# Mutating a minibinder against a putative restriction endonuclease

Our target is a bacterial protein, the putative restriction endonuclease domain-containing protein.

Target sequence: MSQTVNEGVRWTIHDLELLPENEGTQYEIIDGELVVTRAPHSKHQQTCGKIFRQLDVWSEESGLGEAIPAPGVLFSESDNVIPDVVWVSNETYASTLDEAGHLTGAPELAVEVLSPGKEDQRRDREAKLKLYSSRGVREYWIADWRSRKLEVYRRENSQLKLVVTLLSNDTVTSPLLPGFSCTLDKFFPKLKS

Starting binder sequence: DDLIGEARTLLEQIKREPEDDEDYKIIADALYKKFLRDPDASADEDLKRELSRIVAELARLAQ

Co-folded model of the target and the binder:
């Protein structure tokens, strides 16, 4: 039986050298599909930074791992992504960091901050969810700075499943991060002025 | 074959969403270079001519 419809050119990491290296332009490859992203909204950037800060402070205090902003994660030649934030245990970091500074395996936690647009949101909720699920990511967080919500997916029976959607006054905790506790408002920029 | 189809899809997208035209131009230029790296495909002069024409049109529309 033939495979499903061939919907386009298959891109690999070997094709990245064909693309311009512009500051503010980011290239991801998800199941062979090239994704081009330009400079995001400042509030998207602030949200990424705020999430990183909360994870980084806890990581330094606990000594259990590292938070990394915008790392390159190379799952395969055709699955090369840049999550907005990851957290890795010390063991995972030691075993997956390559000489180029990329992670070559699944971080325990991956975080994406939604960009505007239906296709960007579909990508995070469908394509990246499927990729992270199949590659063994243990938790996946989708943060939406516009609605100030956090969707938390946790690995259950070999799949990432949505376990909770948190709102501004809710507290974020994780079994990956013992003792981590943070009011969700700390992830998002101020709404006014 | 797939390269020509992808290039035509990009052309249609630029016509619909012209503010994204620089991204489509970047992808189109990369597609052409990727095509040239495949010696069997790039030896087909008809295919090369057709893809080059589509890439040039994408570059013109992206200005």
């Amino acid at each position: 039986m033939s495979q499903t419809v061939n919907e386009g050119v298959r891109w690999t990491i070997h094709d990245l050298e064909l693309l311009p290296e512009n500051e503010g332009t980011q290239y991801e490859i998800i199941d062979g599909e090239l994704v081009v992203t330009r400079a995001p909204h400042s509030k998207h950037q602030q949200t990424c930074g705020k999430i990183f800060r909360q994870l980084d402070v806890w990581s330094e205090e606990s000594g259990l791992g590292e938070a990394i902003p915008a790392p390159g994660v190379l799952f395969s030649e055709s699955d090369n992504v840049i999550p907005d934030v990851v957290w890795v245990s010390n063991e995972t970091y030691a075993s997956t960091l390559d000489e180029a500074g990329h992670l070559t395996g699944a971080p325990e936690l991956a975080v994406e901050v939604l960009s505007p647009g239906k296709e960007d949101q579909r990508r995070d909720r469908e394509a990246k969810l499927k990729l992270y699920s199949s590659r063994g990511v243990r938790e996946y967080w989708i943060a939406d700075w516009r609605s100030r919500k956090l969707e938390v997916y946790r690995r259950e029976n070999s799949q990432l499943k949505l376990v909770v959607t948190l709102l501004s006054n809710d507290t974020v905790t994780s079994p990956l991060l013992p003792g981590f506790s943070c009011t969700l408002d700390k992830f998002f920029p101020k709404l006014k002025s | 074959d797939d390269l020509i189809g992808e290039a035509r899809t990009l052309l249609e997208q630029i016509k619909r969403e012209p503010e994204d035209d620089e991204d489509y131009k970047i992808i189109a230029d990369a597609l052409y270079k990727k095509f040239l790296r495949d010696p069997d495909a790039s030896a087909d002069e008809d295919l090369k001519r057709e893809l080059s024409r589509i890439v040039a049109e994408l570059a013109r529309l992206a200005q």

Every structure and outcome here is computed, and none is measured in a lab.

## E to Y at position 22, R to M at position 37

The starting binder is our working design. Its E22 rests against target R38, while its R37 touches target H14 and L18 and forms salt bridges with D15 and E17. Against that baseline, these mutations lower predicted affinity. The mutant has no reliable pose, perhaps because methionine cannot pair with those acids.

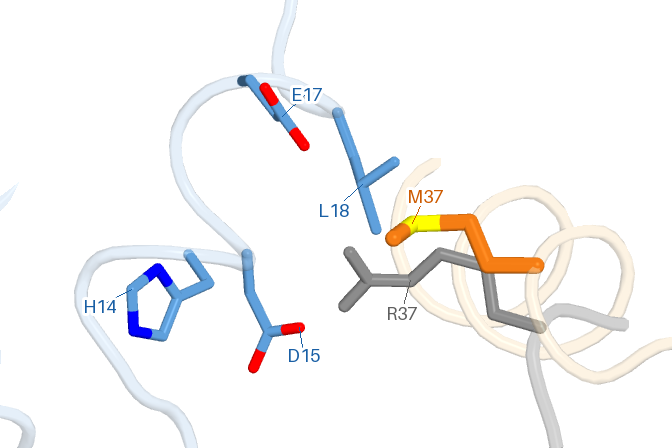
R to M at position 37, old side chain gray and new orange, with target H14, D15, E17 and L18 in blue. In every panel, a dashed line is a polar contact in that particular model; the text goes by what most predictions agree on, which may be fewer bonds.

## E to W at position 22, K to V at position 34, R to Q at position 37

Now binder K34 changes too. It lies against target V9 and W11, hydrogen-bonds to the R10 backbone and pairs with D15. Predicted binding, given these mutations, drops. The placement is uncertain, but removing two positive charges near D15 is a plausible cause.

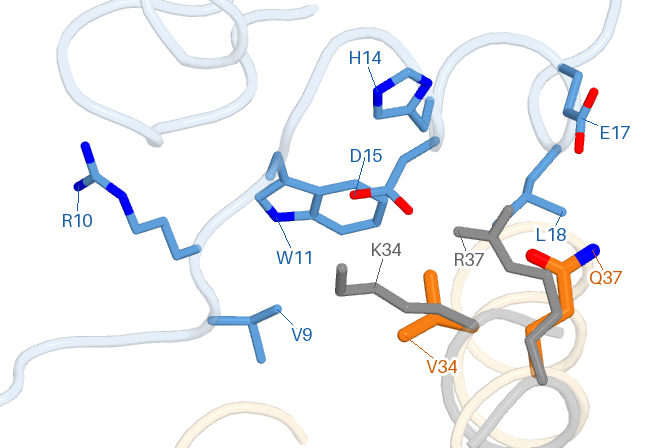
K to V at position 34 and R to Q at position 37, overlaid on the earlier pose near target W11, D15 and E17.

## D to S at position 2, A to Y at position 30

Binder D2 grazes target G8 and V9, and binder A30 sits against target W11 and L19. This mutant is predicted to bind worse. No dependable pose emerges; tyrosine may be too large for alanine's space.

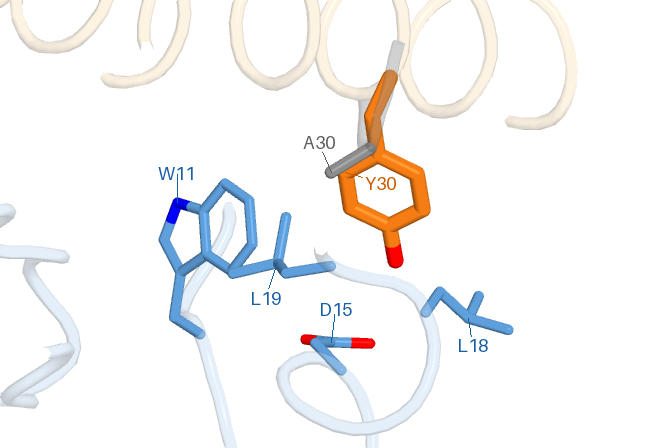
A to Y at position 30, with target W11, L18 and L19.

## A to T at position 30

What about a smaller change facing target W11 and L19? Relative to the working design, threonine lowers predicted affinity. We have no trustworthy contacts, but this single mutation suggests that even modest bulk or polarity is unwelcome here.

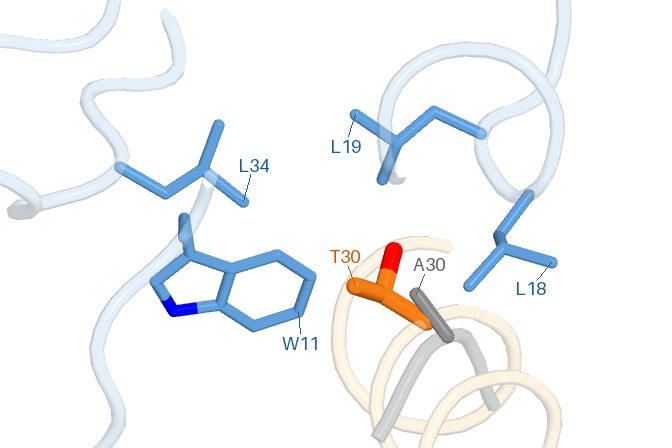
A to T at position 30, overlaid on the earlier pose near target W11 and L19.

## D to I at position 23

Binder D23, in the second helix, touches target V36 and forms a salt bridge with R38. With isoleucine, predicted binding rises, and we keep the mutation.

I23 packs against both residues, though binder E6 loses its hydrogen bond to the target V9 backbone. Covering valine and arginine's hydrocarbon stem seems worth more than the charge pair.

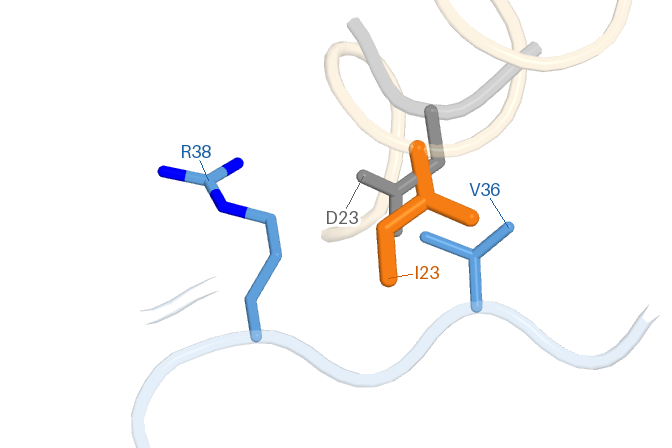
D to I at position 23, with target V36 and R38.

## L to P at position 3, I to F at position 23, R to Y at position 37

Binder L3 touches target V9, our new I23 covers target V36 and R38, and R37 pairs with the target's acids. This mutant is expected to bind far worse. Its pose is unresolved, and helix disruption, crowding or lost salt bridges could each contribute.

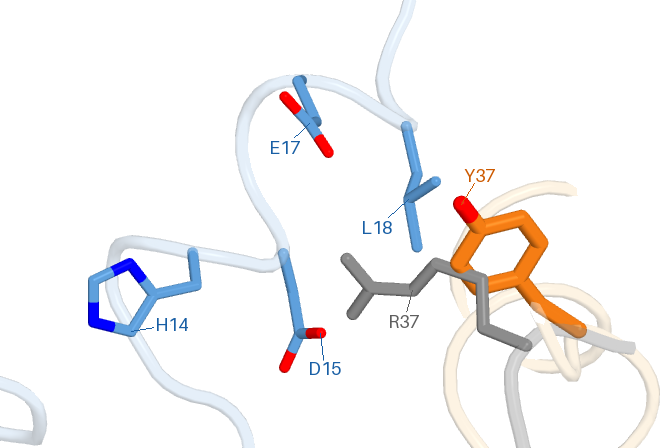
R to Y at position 37, overlaid on the earlier pose near target D15 and E17.

## E to K at position 17, I to R at position 26

The binder's own E17, in a loop, makes no lasting contact, while its I26 leans on target P20. Compared with the working design, these mutations sharply lower predicted affinity. The binder cannot be placed confidently; arginine's charge may suit that nonpolar ring poorly.

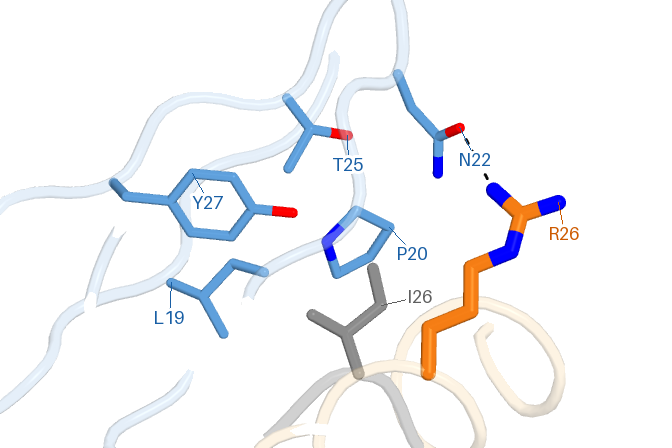
I to R at position 26, with target L19, P20 and Y27.

## K to R at position 34

Here we keep the positive charge that pairs with target D15 beside V9 and W11. Modelled binding, given arginine, drops.

R34 retains the salt bridge and backbone hydrogen bond but trades target V9 for L18. Binder A30 loses target L19, and binder R37 loses its H14 bond and L18 packing. The broader side chain apparently disturbs its neighbours.

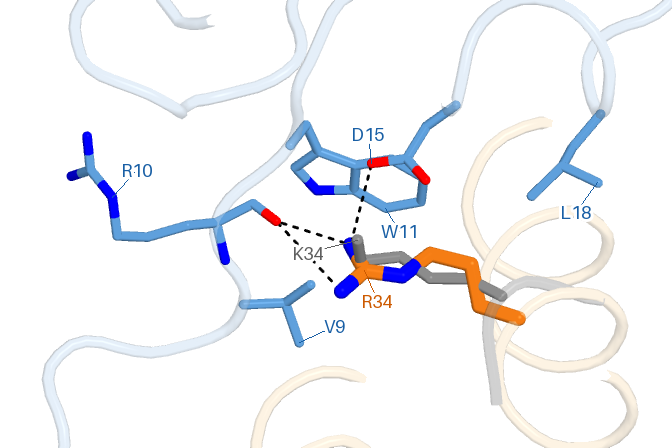
K to R at position 34, with target V9, D15 and L18.

## D to Q at position 1, E to Y at position 6

Binder D1 has no stable contact, and E6, in the first helix, touches only target V9. This mutant is predicted to bind far better, and it becomes the working design.

Y6 packs against target V9 and W11 and hydrogen-bonds to W11, while binder A30 gains target L18. Q1 remains unengaged, so the aromatic ring is the likelier explanation, although neither mutation is tested alone.

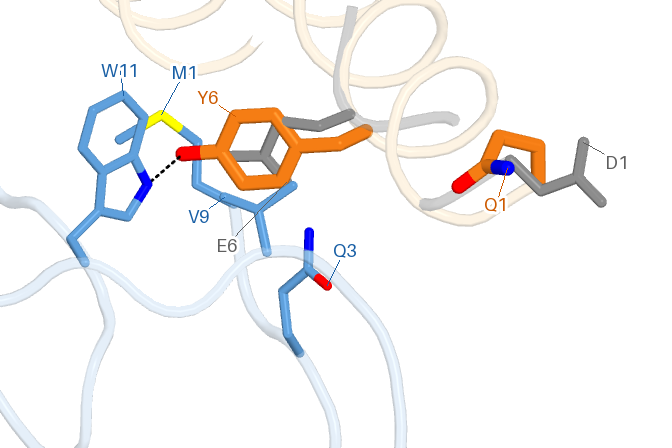
E to Y at position 6 and D to Q at position 1, with target V9 and W11.

## I to P at position 27, R to E at position 37

Binder I27 covers target L34 and V36, and binder R37 pairs with target D15 and E17. Against the working design, these mutations greatly lower predicted affinity. There is no credible pose. Proline may break the helix, and glutamate may repel the acids.

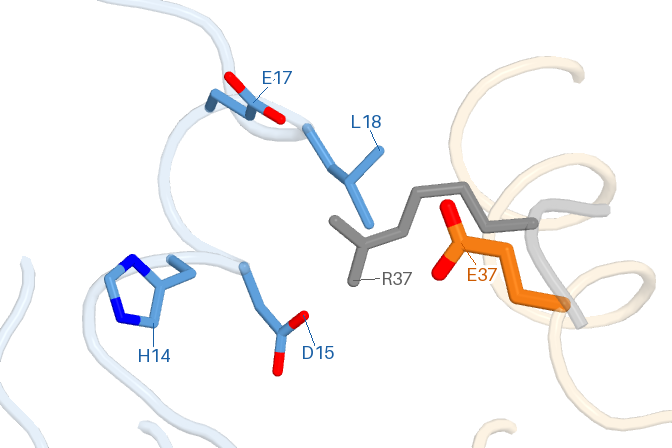
R to E at position 37, with target D15 and E17.

## D to R at position 2, Y to D at position 6, E to D at position 19

On the binder, D2 touches target G8, Y6 engages target V9 and W11, and E19 has no regular partner. Predicted binding, with these mutations, drops steeply.

The pose shifts: R2 bonds to the target G8 backbone, and D6 meets target N6, G8 and V9 but not W11. Binder I27 and A30 also lose some packing. Losing the ring plausibly explains much of this.

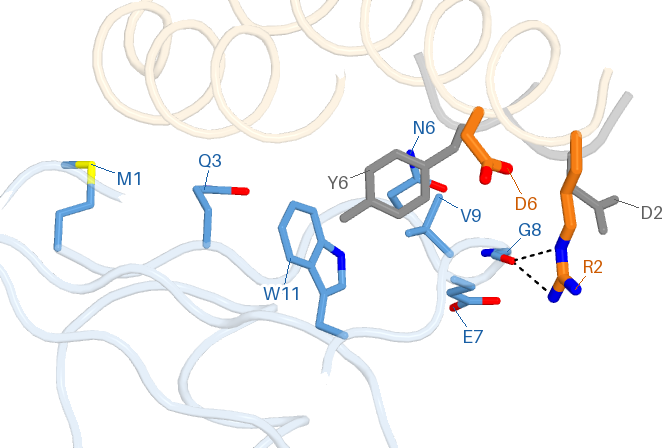
Y to D at position 6 and D to R at position 2, with target N6, G8, V9 and W11.

## L to Y at position 3, D to G at position 21, L to I at position 58

Binder L3 now only brushes target V9, and neither D21 nor L58 holds a contact. This mutant is expected to bind better, so all three mutations carry forward.

The new residues are no more engaged than the old. Elsewhere, binder Q1 gains target V9, and binder D2 makes a backbone hydrogen bond with target G8. Binder R37 loses its bonds to target H14 and D15. These contacts do not clearly explain the gain.

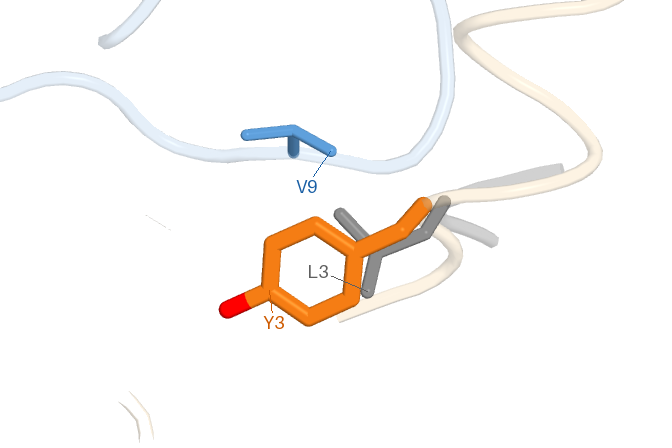
L to Y at position 3, with target V9.

## L to A at position 31

Binder L31 lies against target V9 and W11. With the working design as baseline, alanine keeps predicted affinity about level, and we stay with leucine. A31 retains only W11, but binder Y3 settles onto V9, which may compensate.

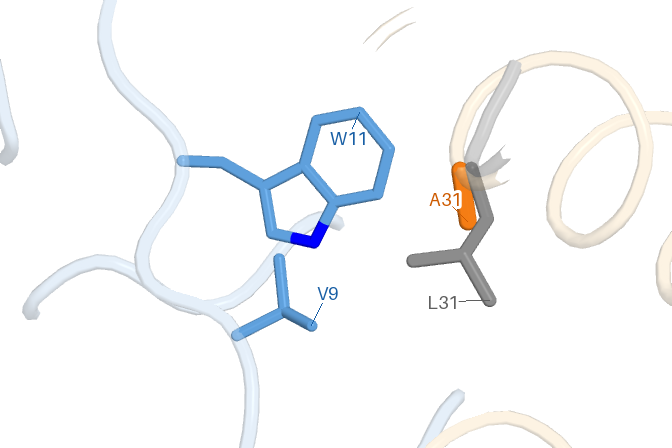
L to A at position 31, with target V9 and W11.

## Q to S at position 13, E to W at position 22, I to L at position 23

On the binder, Q13 skims target T4, E22 now pairs with target R38, and I23 covers target V36 and R38. Given these mutations, computed binding drops.

W22 spreads across target V36, T37 and R38, L23 keeps only V36, and S13 has no steady partner. The added packing may not repay the lost salt bridge and isoleucine's fit.

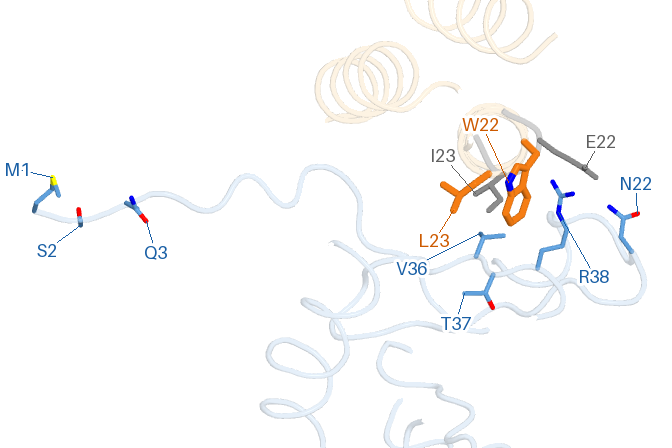
I to L at position 23 and E to W at position 22, with target V36, T37 and R38.

## D to F at position 2, A to I at position 30, K to L at position 33

Binder D2 bonds to target G8, A30 nestles among target W11, L18 and L19, and binder K33 touches L18. This mutant is predicted to bind far worse.

The binder shifts. F2 loses the backbone bond, I30 exchanges target L19 for D15, and L33 disengages. Binder D20 replaces E22 in pairing with target R38. Bulk at position 30 may displace the helix, consistent with the earlier mutants there.

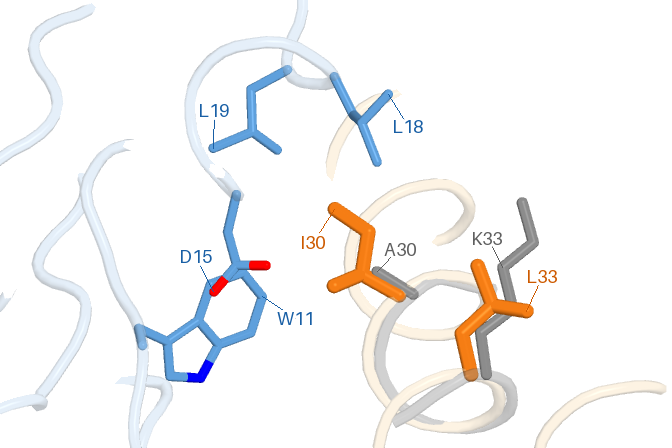
A to I at position 30 and K to L at position 33, with the old binder overlaid on the new pose near target W11, L18 and L19.

## L to I at position 31, K to L at position 33, K to Q at position 34

Together these binder residues cover target V9, W11 and L18, with K34 also holding R10 and D15. Relative to the working design, the mutations strongly lower predicted affinity.

L33 keeps L18, but I31 loses V9. Q34 hydrogen-bonds to R10 and D15, giving up the salt bridge and the V9 and W11 contacts. Binder Y6, I27 and A30 lose some packing too, suggesting a general loosening.

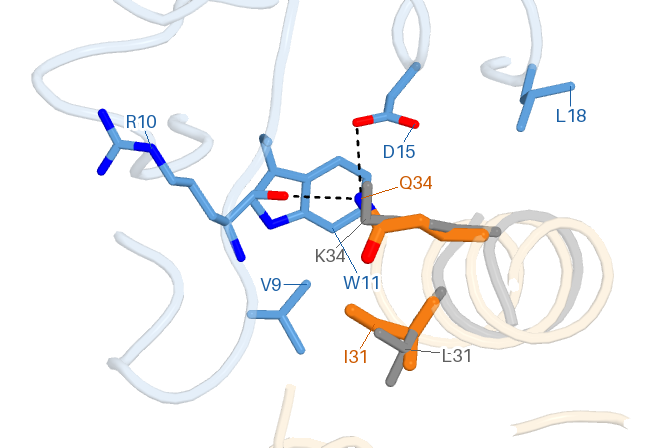
K to Q at position 34 and L to I at position 31, with target V9, W11 and D15.

## D to R at position 2, R to Y at position 37

Binder D2 bonds to the target G8 backbone, while R37 pairs with target E17 and touches L18. Expected binding, with both replaced, drops.

R2 touches G8 and V9 without that bond, Y37 keeps only L18, and binder Q1 releases target V9 and R10. Lost polar contacts at either site could be responsible.

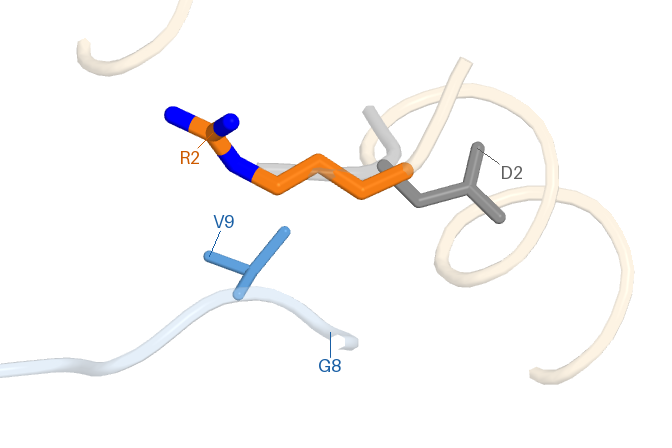
D to R at position 2, with target G8 and V9.

## K to Y at position 34

Recall that binder K34 touches target V9 and W11, bonds to R10 and pairs with D15. The tyrosine mutant is predicted to bind worse.

Y34 keeps the packing and backbone bond and adds target L18, but the salt bridge goes, and binder Q1 and D2 lose contacts. Taken with the arginine mutant, this suggests that both lysine's charge and its slim shape matter.

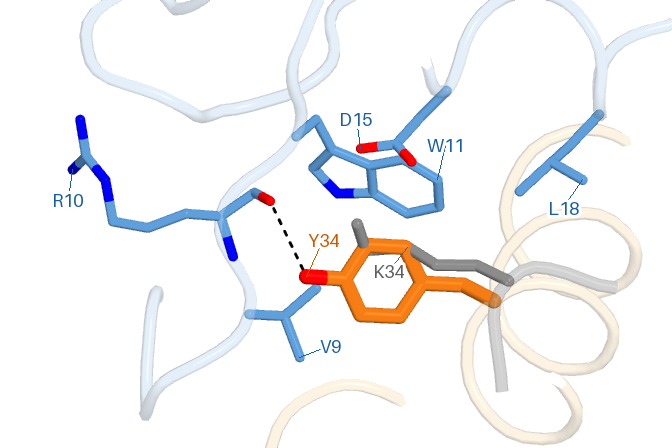
K to Y at position 34, with target W11, D15 and L18.

## What this target wants from a binder

The best design carries Q1, Y3, Y6, G21, I23 and I58. It has a confidently modelled interface and is predicted to bind far better than the start.

Final sequence: QDYIGYARTLLEQIKREPEDGEIYKIIADALYKKFLRDPDASADEDLKRELSRIVAEIARLAQ

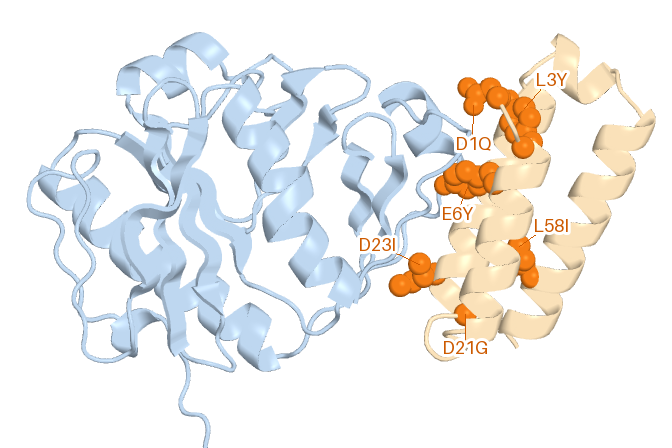
The final complex, target pale blue and binder pale orange, with side chains that differ from the start as orange spheres.

So what do the predictions favor? Along the binder's second helix, they favor isoleucines at 23, 26 and 27, covering target P20, L34, V36 and R38. They favor a small alanine at 30, against target W11, L18 and L19, and lysine at 34, pairing with target D15. Position 31 tolerates leucine or alanine.

They also favor tyrosine at binder position 6, against target V9 and W11, and complementary charges, with binder E22 facing target R38 and binder R37 facing target E17. The evidence for those three positions, as for 26 and 27, comes only from combined mutations.

The predictions argue against bulk at 30, substitutes for lysine at 34 and, less certainly, prolines in the helices or a charge facing target P20. And extra contacts alone are no guarantee of better predicted binding.